Mutating a nanobody against ribonuclease P protein component 2

The target is ribonuclease P protein component 2 from the Asgard group: MKAEKHRYIAFEIISKINEITEEKLLNTIWHQLYTLYGEHGTSKMGLWLMNFDPKNKKGILRCNLKELDKLRTALATITSFDRKKQPEVIFYIIGISGTIKTIKEKYFLEK

The starting nanobody, numbered sequentially like the target: DVQLVESGGGLVQPGGSLRLSCAASESISSDYILAWYRQGPGEQRELVAVIFGDGTTRYADSVKGRFTISRDNAKNMVYLLMSNLRPEDTAVYYCNRPSHPPWGQGTQVTVSS

The predicted pose of the binder on its target:
Amino acid sequence: MKAEKHRYIAFEIISKINEITEEKLLNTIWHQLYTLYGEHGTSKMGLWLMNFDPKNKKGILRCNLKELDKLRTALATITSFDRKKQPEVIFYIIGISGTIKTIKEKYFLEK
Amino acid sequence: DVQLVESGGGLVQPGGSLRLSCAASESISSDYILAWYRQGPGEQRELVAVIFGDGTTRYADSVKGRFTISRDNAKNMVYLLMSNLRPEDTAVYYCNRPSHPPWGQGTQVTVSS
């Protein structure tokens, strides 16, 4: 029996930057994935942006289960947008779940 | 909300060349990451080529040296130049913003003698 397995990662970006667009976010994440893992490693990621709030800098990413640790490492090593050398951001992982329903419930518990 | 429409597919013999085009419905920001994917019969969609806002390009190992992705932001266009085509390149090709729905209709490329 073979089942496709995904993981959902709720994250927040801690930064003085006022607003981060989806385009800048994904450009930066994809650049980091290629930097760390090359074409083959990045192509296996199964990366999908499920939700992102540019002003509050919170969102949900999806990846293939087997690639979870690689994605976590990539997020942890991002320190800036626009490939600057000056640190200006930190990705904080709020939670990880096998279903988007569960991650949304935990992520938005105090709505 | 940017719509991307693929075109330029067709039937080509092995060893031939083809250029795919992808037209955006509105202005493409220099921040946009853009990509070509393909899906062969009964296969999952796979990433073929990526172009970043700064012009950096990346390719799947299976197409390195044969395919070239490019963009023309003034014309709101993304291109995929395919050379030395092989039967295994037969697929529906999609242009998209990576990690974003929805997919367009794609453009069929068939490599057959």

All structures and binding effects here, however believable, are computed rather than measured.

Problem: In the binder's CDR3, P101 rests against target W48. What does P101->R do?

Solution: It is predicted to boost binding, and this design becomes the current lead. Arginine keeps the W48 contact, though it sits near the target's similarly charged R62. Binder I33 gains target L26 and N27, while binder D31 loses its salt bridge to K24. These mixed changes leave the cause unclear.

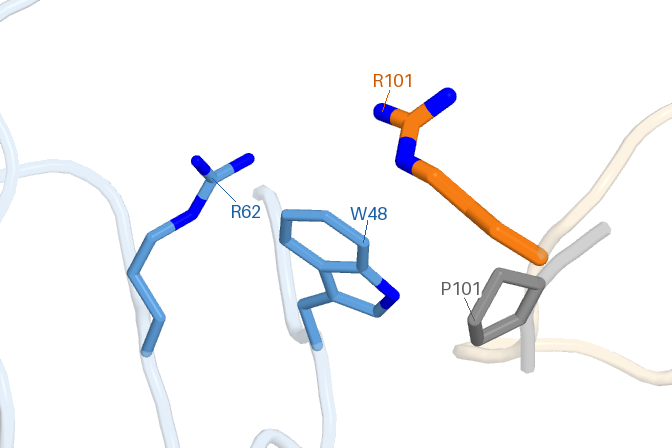
P101->R with target W48 and R62, showing the old side chain in gray, the new in orange and target residues in blue. These views use one predicted model apiece and draw its polar contacts as dashes; the discussion ignores those that don't recur across predictions.

Problem: Binder D54, in CDR2, grazes target H31 and R83, and P98, in CDR3, lies against target W30. How does D54->V + P98->R fare?

Solution: It is a far poorer predicted binder than the current lead, with no reliable placement on the target. A long, charged arginine may fit badly beside W30, but the pair cannot be separated.

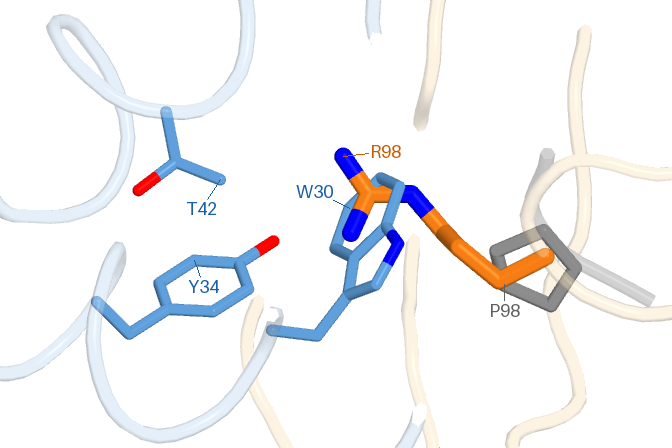
P98->R, overlaid on the earlier pose, with target W30, Y34 and T42.

Problem: H100, in CDR3, touches and hydrogen-bonds to target E22. What follows from H100->W?

Solution: Predicted affinity is much lower, and the model finds no convincing complex. Tryptophan's double ring may be too large for this spot.

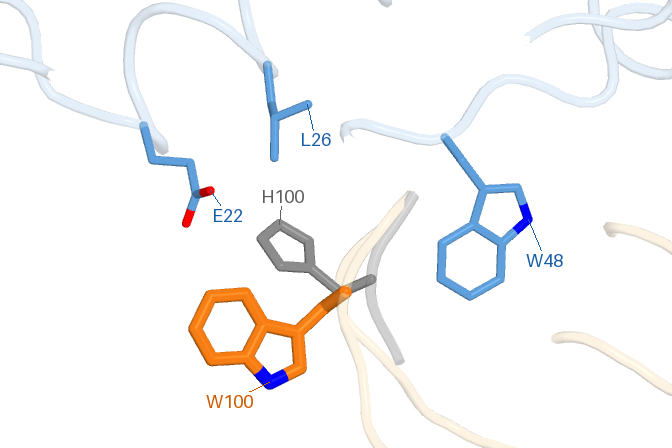
H100->W with target E22, L26 and W48.

Problem: Binder I33, in CDR1, contacts target L26, N27 and W30, while F52, in CDR2, covers target W30, H31 and Y34. What about I33->F + F52->N?

Solution: The design is far less likely to bind, by the model, and its position is uncertain. Extra bulk at 33 could crowd the target helix, or a small polar residue at 52 could leave its rings exposed.

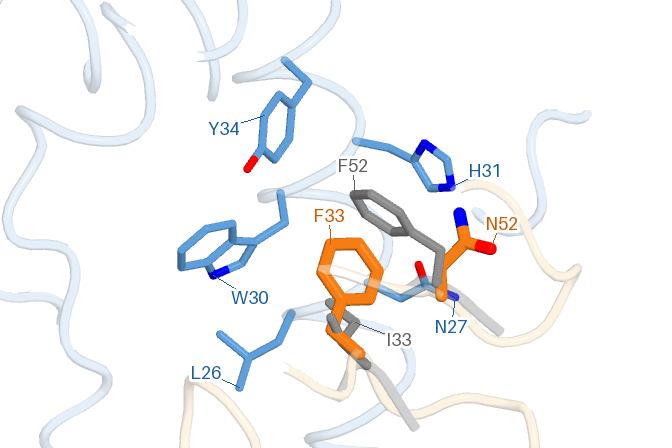
I33->F + F52->N, overlaid on the earlier pose, with target L26, N27, W30, H31 and Y34.

Problem: R58, in CDR2, leans on target Y34 and E39 and forms a salt bridge with the latter. What is the effect of R58->V?

Solution: Predicted affinity is much higher, so this becomes the current lead, carrying R101 and V58. Valine gives up the salt bridge but still touches Y34 and E39, and adds target S43. Binder Y37, V50 and T56 gain target W48, W30 and Y34, respectively. Binder I33 leaves L26 and W30, and binder L47 also leaves W30. A compact nonpolar residue may let CDR2 settle better, and exposed salt bridges often contribute little.

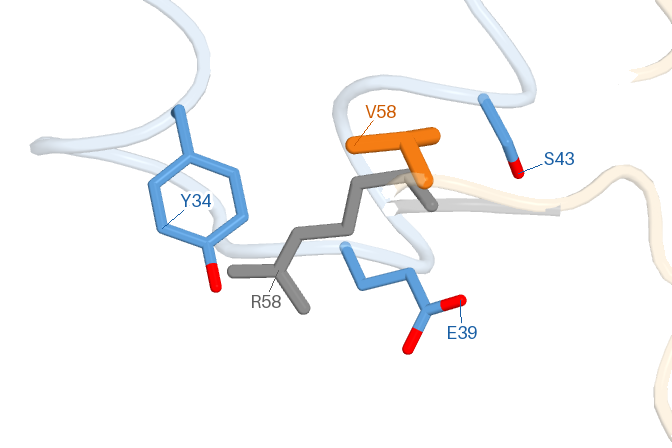
R58->V, with the old binder overlaid on the new pose, beside target Y34, E39 and S43.

Problem: S99, in CDR3, nestles against target L26, L47 and W48. It hydrogen-bonds to W30 and the L47 backbone, and pairs backbone to backbone with target L49. How does S99->Y compare?

Solution: It is greatly inferior by the score, and no dependable binding mode emerges. The serine's enclosed site probably lacks room for a ring.

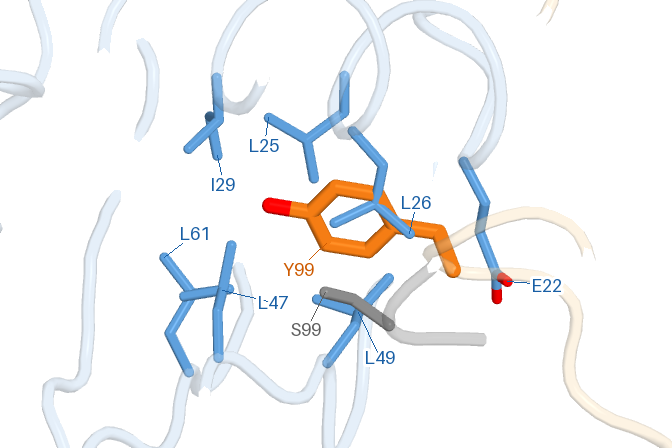
S99->Y, overlaid on the earlier pose, with target E22, L25, L26, I29, L47, L49 and L61.

Problem: In the current lead, binder R101 lies against target M50. What does R101->E do?

Solution: It is predicted to diminish binding sharply, leaving the complex ill-defined. The M50 contact does not explain this, though a negative charge might be repelled by the target's acidic E22 and E23, which CDR3 approaches.

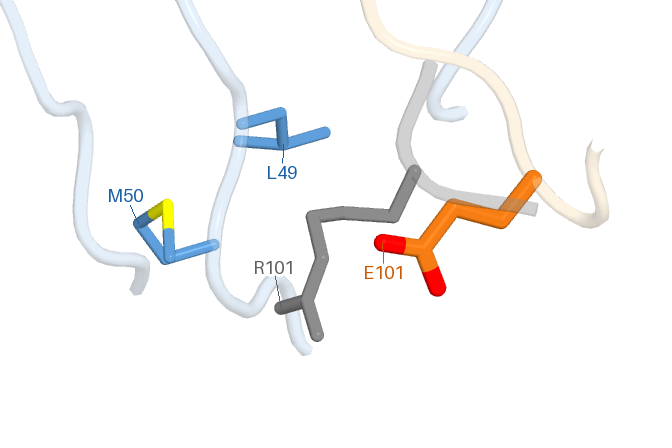
R101->E, overlaid on the earlier pose, with target L49 and M50.

Problem: Binder P98 presses on target W30. What happens with P98->F?

Solution: The result is a much poorer predicted binder that the model cannot place with confidence. Phenylalanine is larger and lacks proline's backbone constraint, so it may disturb the shape of CDR3.

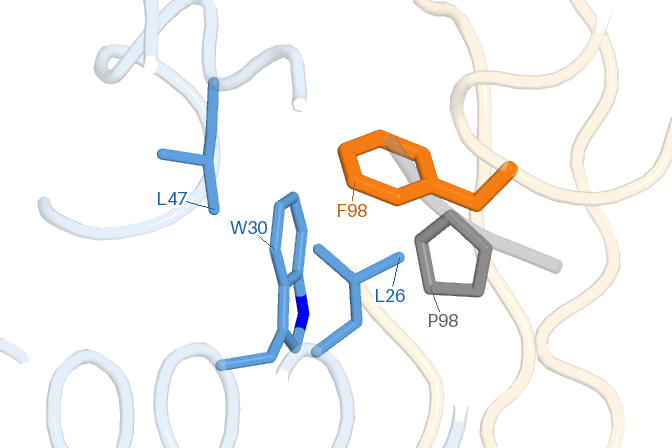
P98->F with target L26, W30 and L47.

Problem: D31, in CDR1, makes a backbone hydrogen bond to target N27, and R97, in CDR3, forms a salt bridge with target E23. How does D31->N + R97->V perform?

Solution: Predicted affinity is far lower, with no trustworthy arrangement of the chains. Asparagine could keep a backbone bond, whereas valine cannot form a salt bridge. That makes R97->V the likelier cause, although it is not tested alone.

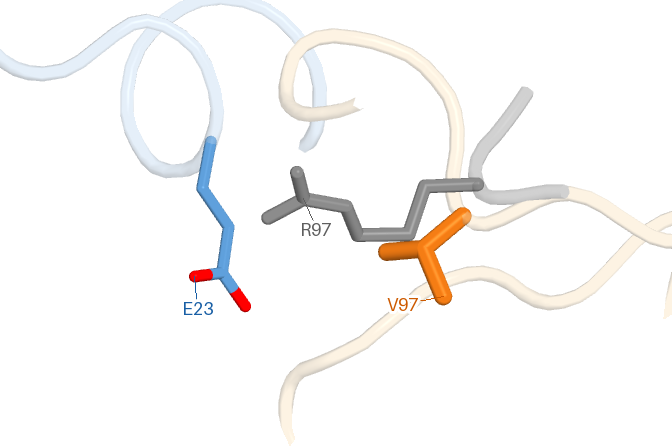
R97->V, overlaid on the earlier pose, with target E23.

Problem: Tyrosine offers a ring and a hydroxyl where binder P98 meets target W30. What does P98->Y give?

Solution: By the model, this design is much less likely to bind, and it has no well-defined position. As with phenylalanine, added bulk and lost rigidity are plausible reasons.

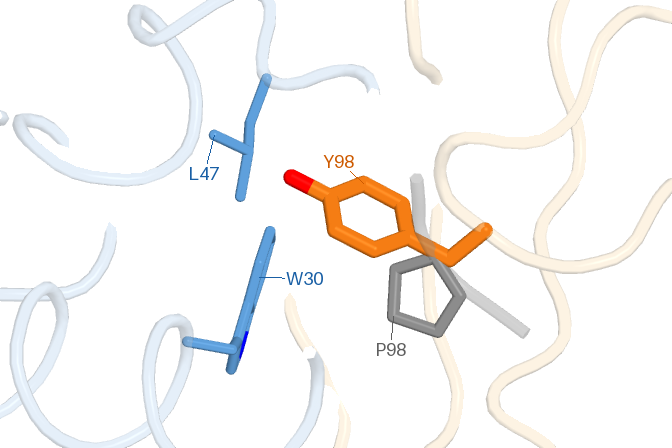
P98->Y with target W30 and L47.

Problem: R101->K keeps the positive charge on the binder residue touching target M50. What is the outcome?

Solution: Predicted affinity is about the same, and the current lead keeps R101. Lysine only brushes M50. Together with the glutamate result, this suggests that charge matters more here than that contact.

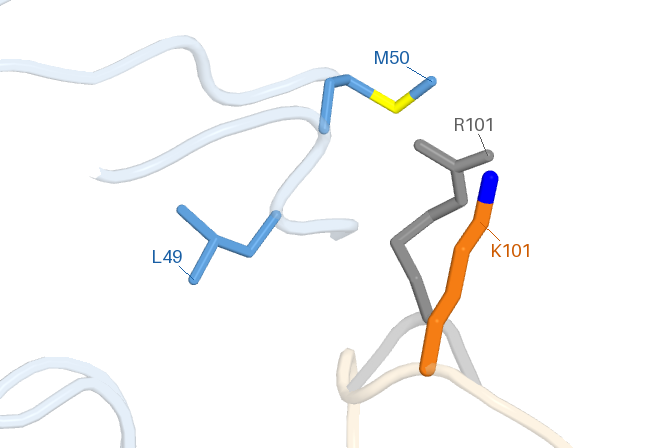
R101->K with target L49 and M50.

Problem: P98->L puts an aliphatic side chain at the binder's contact with target W30. How does it fare?

Solution: It is far inferior by the score. Leucine still touches W30, but binder L47 loses target S43, F52 loses target Y34, and S99 loses target L47. Proline's compact, rigid shape seems to support contacts beyond its own.

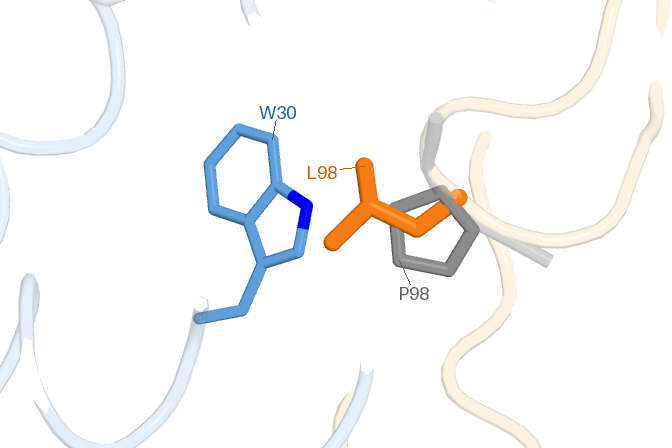
P98->L with target W30.

Problem: Binder F52 sits against target W30, H31 and Y34. What does F52->Y change?

Solution: It is an about equally good predicted binder, and the current lead stays. Tyrosine keeps those contacts and hydrogen-bonds to the W30 backbone, while binder V58 gains target T42. The new bond may only repay the cost of taking the hydroxyl out of water.

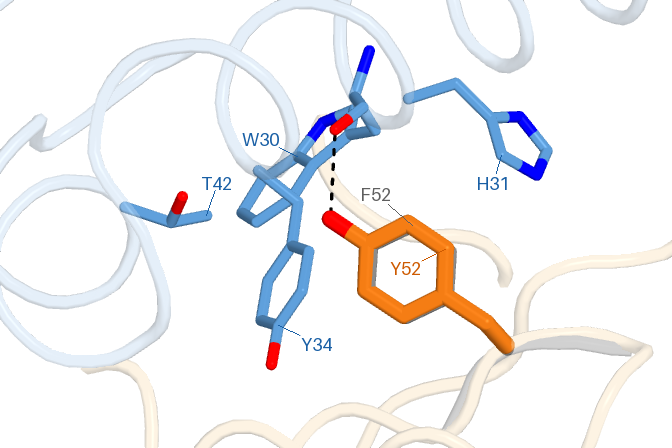
F52->Y with target W30, H31, Y34 and T42.

Problem: Y32, in CDR1, rests on target E23. What comes of Y32->N?

Solution: The mutation is predicted to diminish binding greatly, and no credible complex results. Asparagine may be too small to replace the ring's contact or its support of the loop.

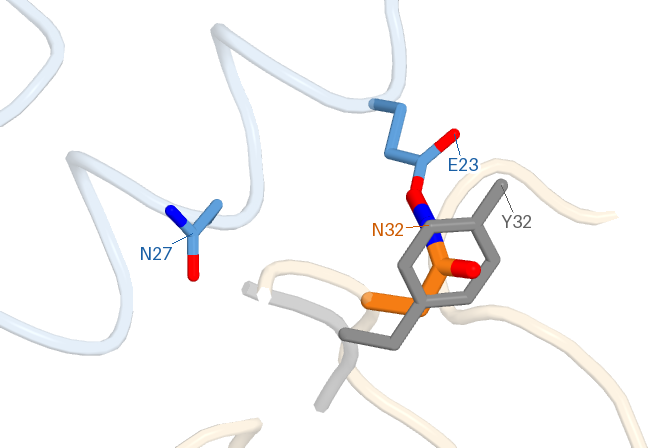
Y32->N with target E23 and N27.

Problem: Binder I33 now touches target N27, and S99 holds its contacts with target L26, W30 and L47 through L49. How does I33->F + S99->V compare?

Solution: It is a far poorer predicted binder. F33 reaches target L26 and W30, but V99 loses serine's hydrogen bonds, instead touching L49 and bonding to W48 through the backbone. Framework Q44, L47 and D61 gain target A3, W30 and H40, while binder F52 and T56 both leave Y34. The binder appears to shift, and either mutation could be responsible.

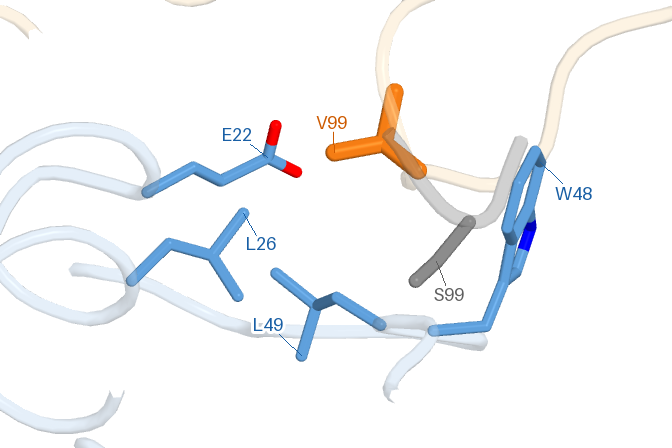
S99->V, with the old binder overlaid on the new pose, beside target E22, L26, W48 and L49.

Problem: S99->M places a flexible side chain where the binder's serine meets target L26, W30 and L47 through L49. What is the result?

Solution: Predicted affinity is much lower, and the binding mode is unresolved. Like tyrosine and valine, methionine is bulkier than serine, so the site probably suits a small polar residue.

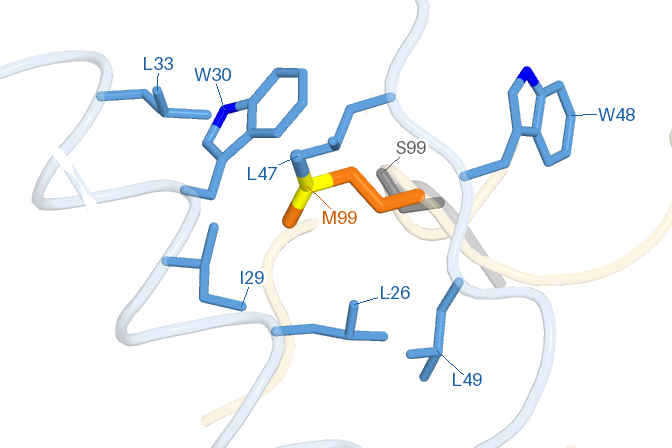
S99->M with target L26, I29, W30, L33, L47, W48 and L49.

Problem: Binder F52 contacts target W30, H31 and Y34, and H100 now lies against target L26. What does F52->L + H100->F do?

Solution: The design is superior by the score and becomes the current lead. L52 keeps W30 and H31 but not Y34. F100 touches target E22, L49, M50 and N51, and pairs with the L49 backbone. Binder D31 gains target E23, and I33 regains L26 and W30. Binder L47, V58 and S99 lose target S43, E39 and L26, respectively. CDR3 may fit better along the target's strand, but neither mutation can be credited alone.

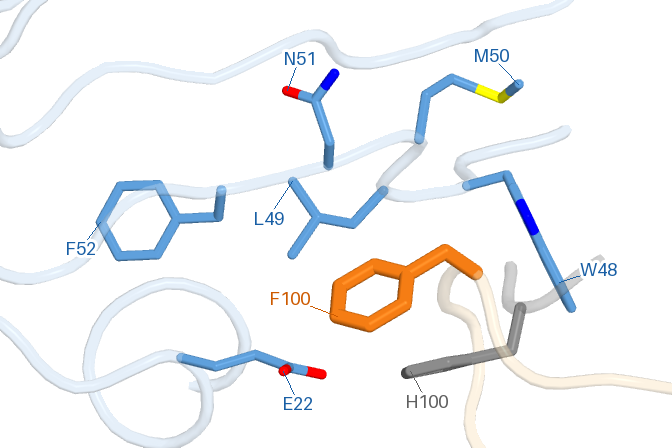
H100->F, with the old binder overlaid on the new pose, beside target E22, W48, L49, M50, N51 and F52.

The best design overall carries F52->L + R58->V + H100->F + P101->R. It has a confidently modelled interface and is a far better predicted binder than the starting nanobody: DVQLVESGGGLVQPGGSLRLSCAASESISSDYILAWYRQGPGEQRELVAVILGDGTTVYADSVKGRFTISRDNAKNMVYLLMSNLRPEDTAVYYCNRPSFRPWGQGTQVTVSS

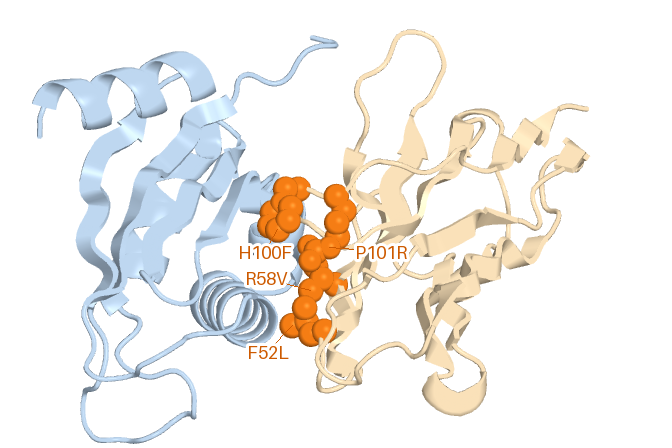
The final complex, with the target pale blue, the binder pale orange and side chains that differ from the start as orange spheres.

The predictions favor nonpolar cover for target W30, supplied by binder I33, V50, L52 and P98. Position 52 accepts phenylalanine or tyrosine, and leucine at least alongside F100. At 58, compact valine is preferred to arginine, lying against target Y34, T42 and S43, while binder K64 supplies a salt bridge to E39.

In CDR3, the predictions favor rigid proline at 98 and small, polar serine at 99. In the final model, P98 and F100 pair with the backbone of target L49, S99 hydrogen-bonds to E22, and framework Y37 and W103 flank target W48. The acidic E22 and E23 appear to want positive partners: binder R97 bridges both and R101 bridges E22, with lysine doing about as well at 101 in an earlier design. Binder Y32 rests its ring on E23.

The predictions argue against replacing P98, enlarging S99, or placing asparagine at 32, tryptophan at 100 or glutamate at 101. I33->F, F52->N, D54->V and D31->N + R97->V appear only in poorly ranked pairs, so their individual effects remain uncertain.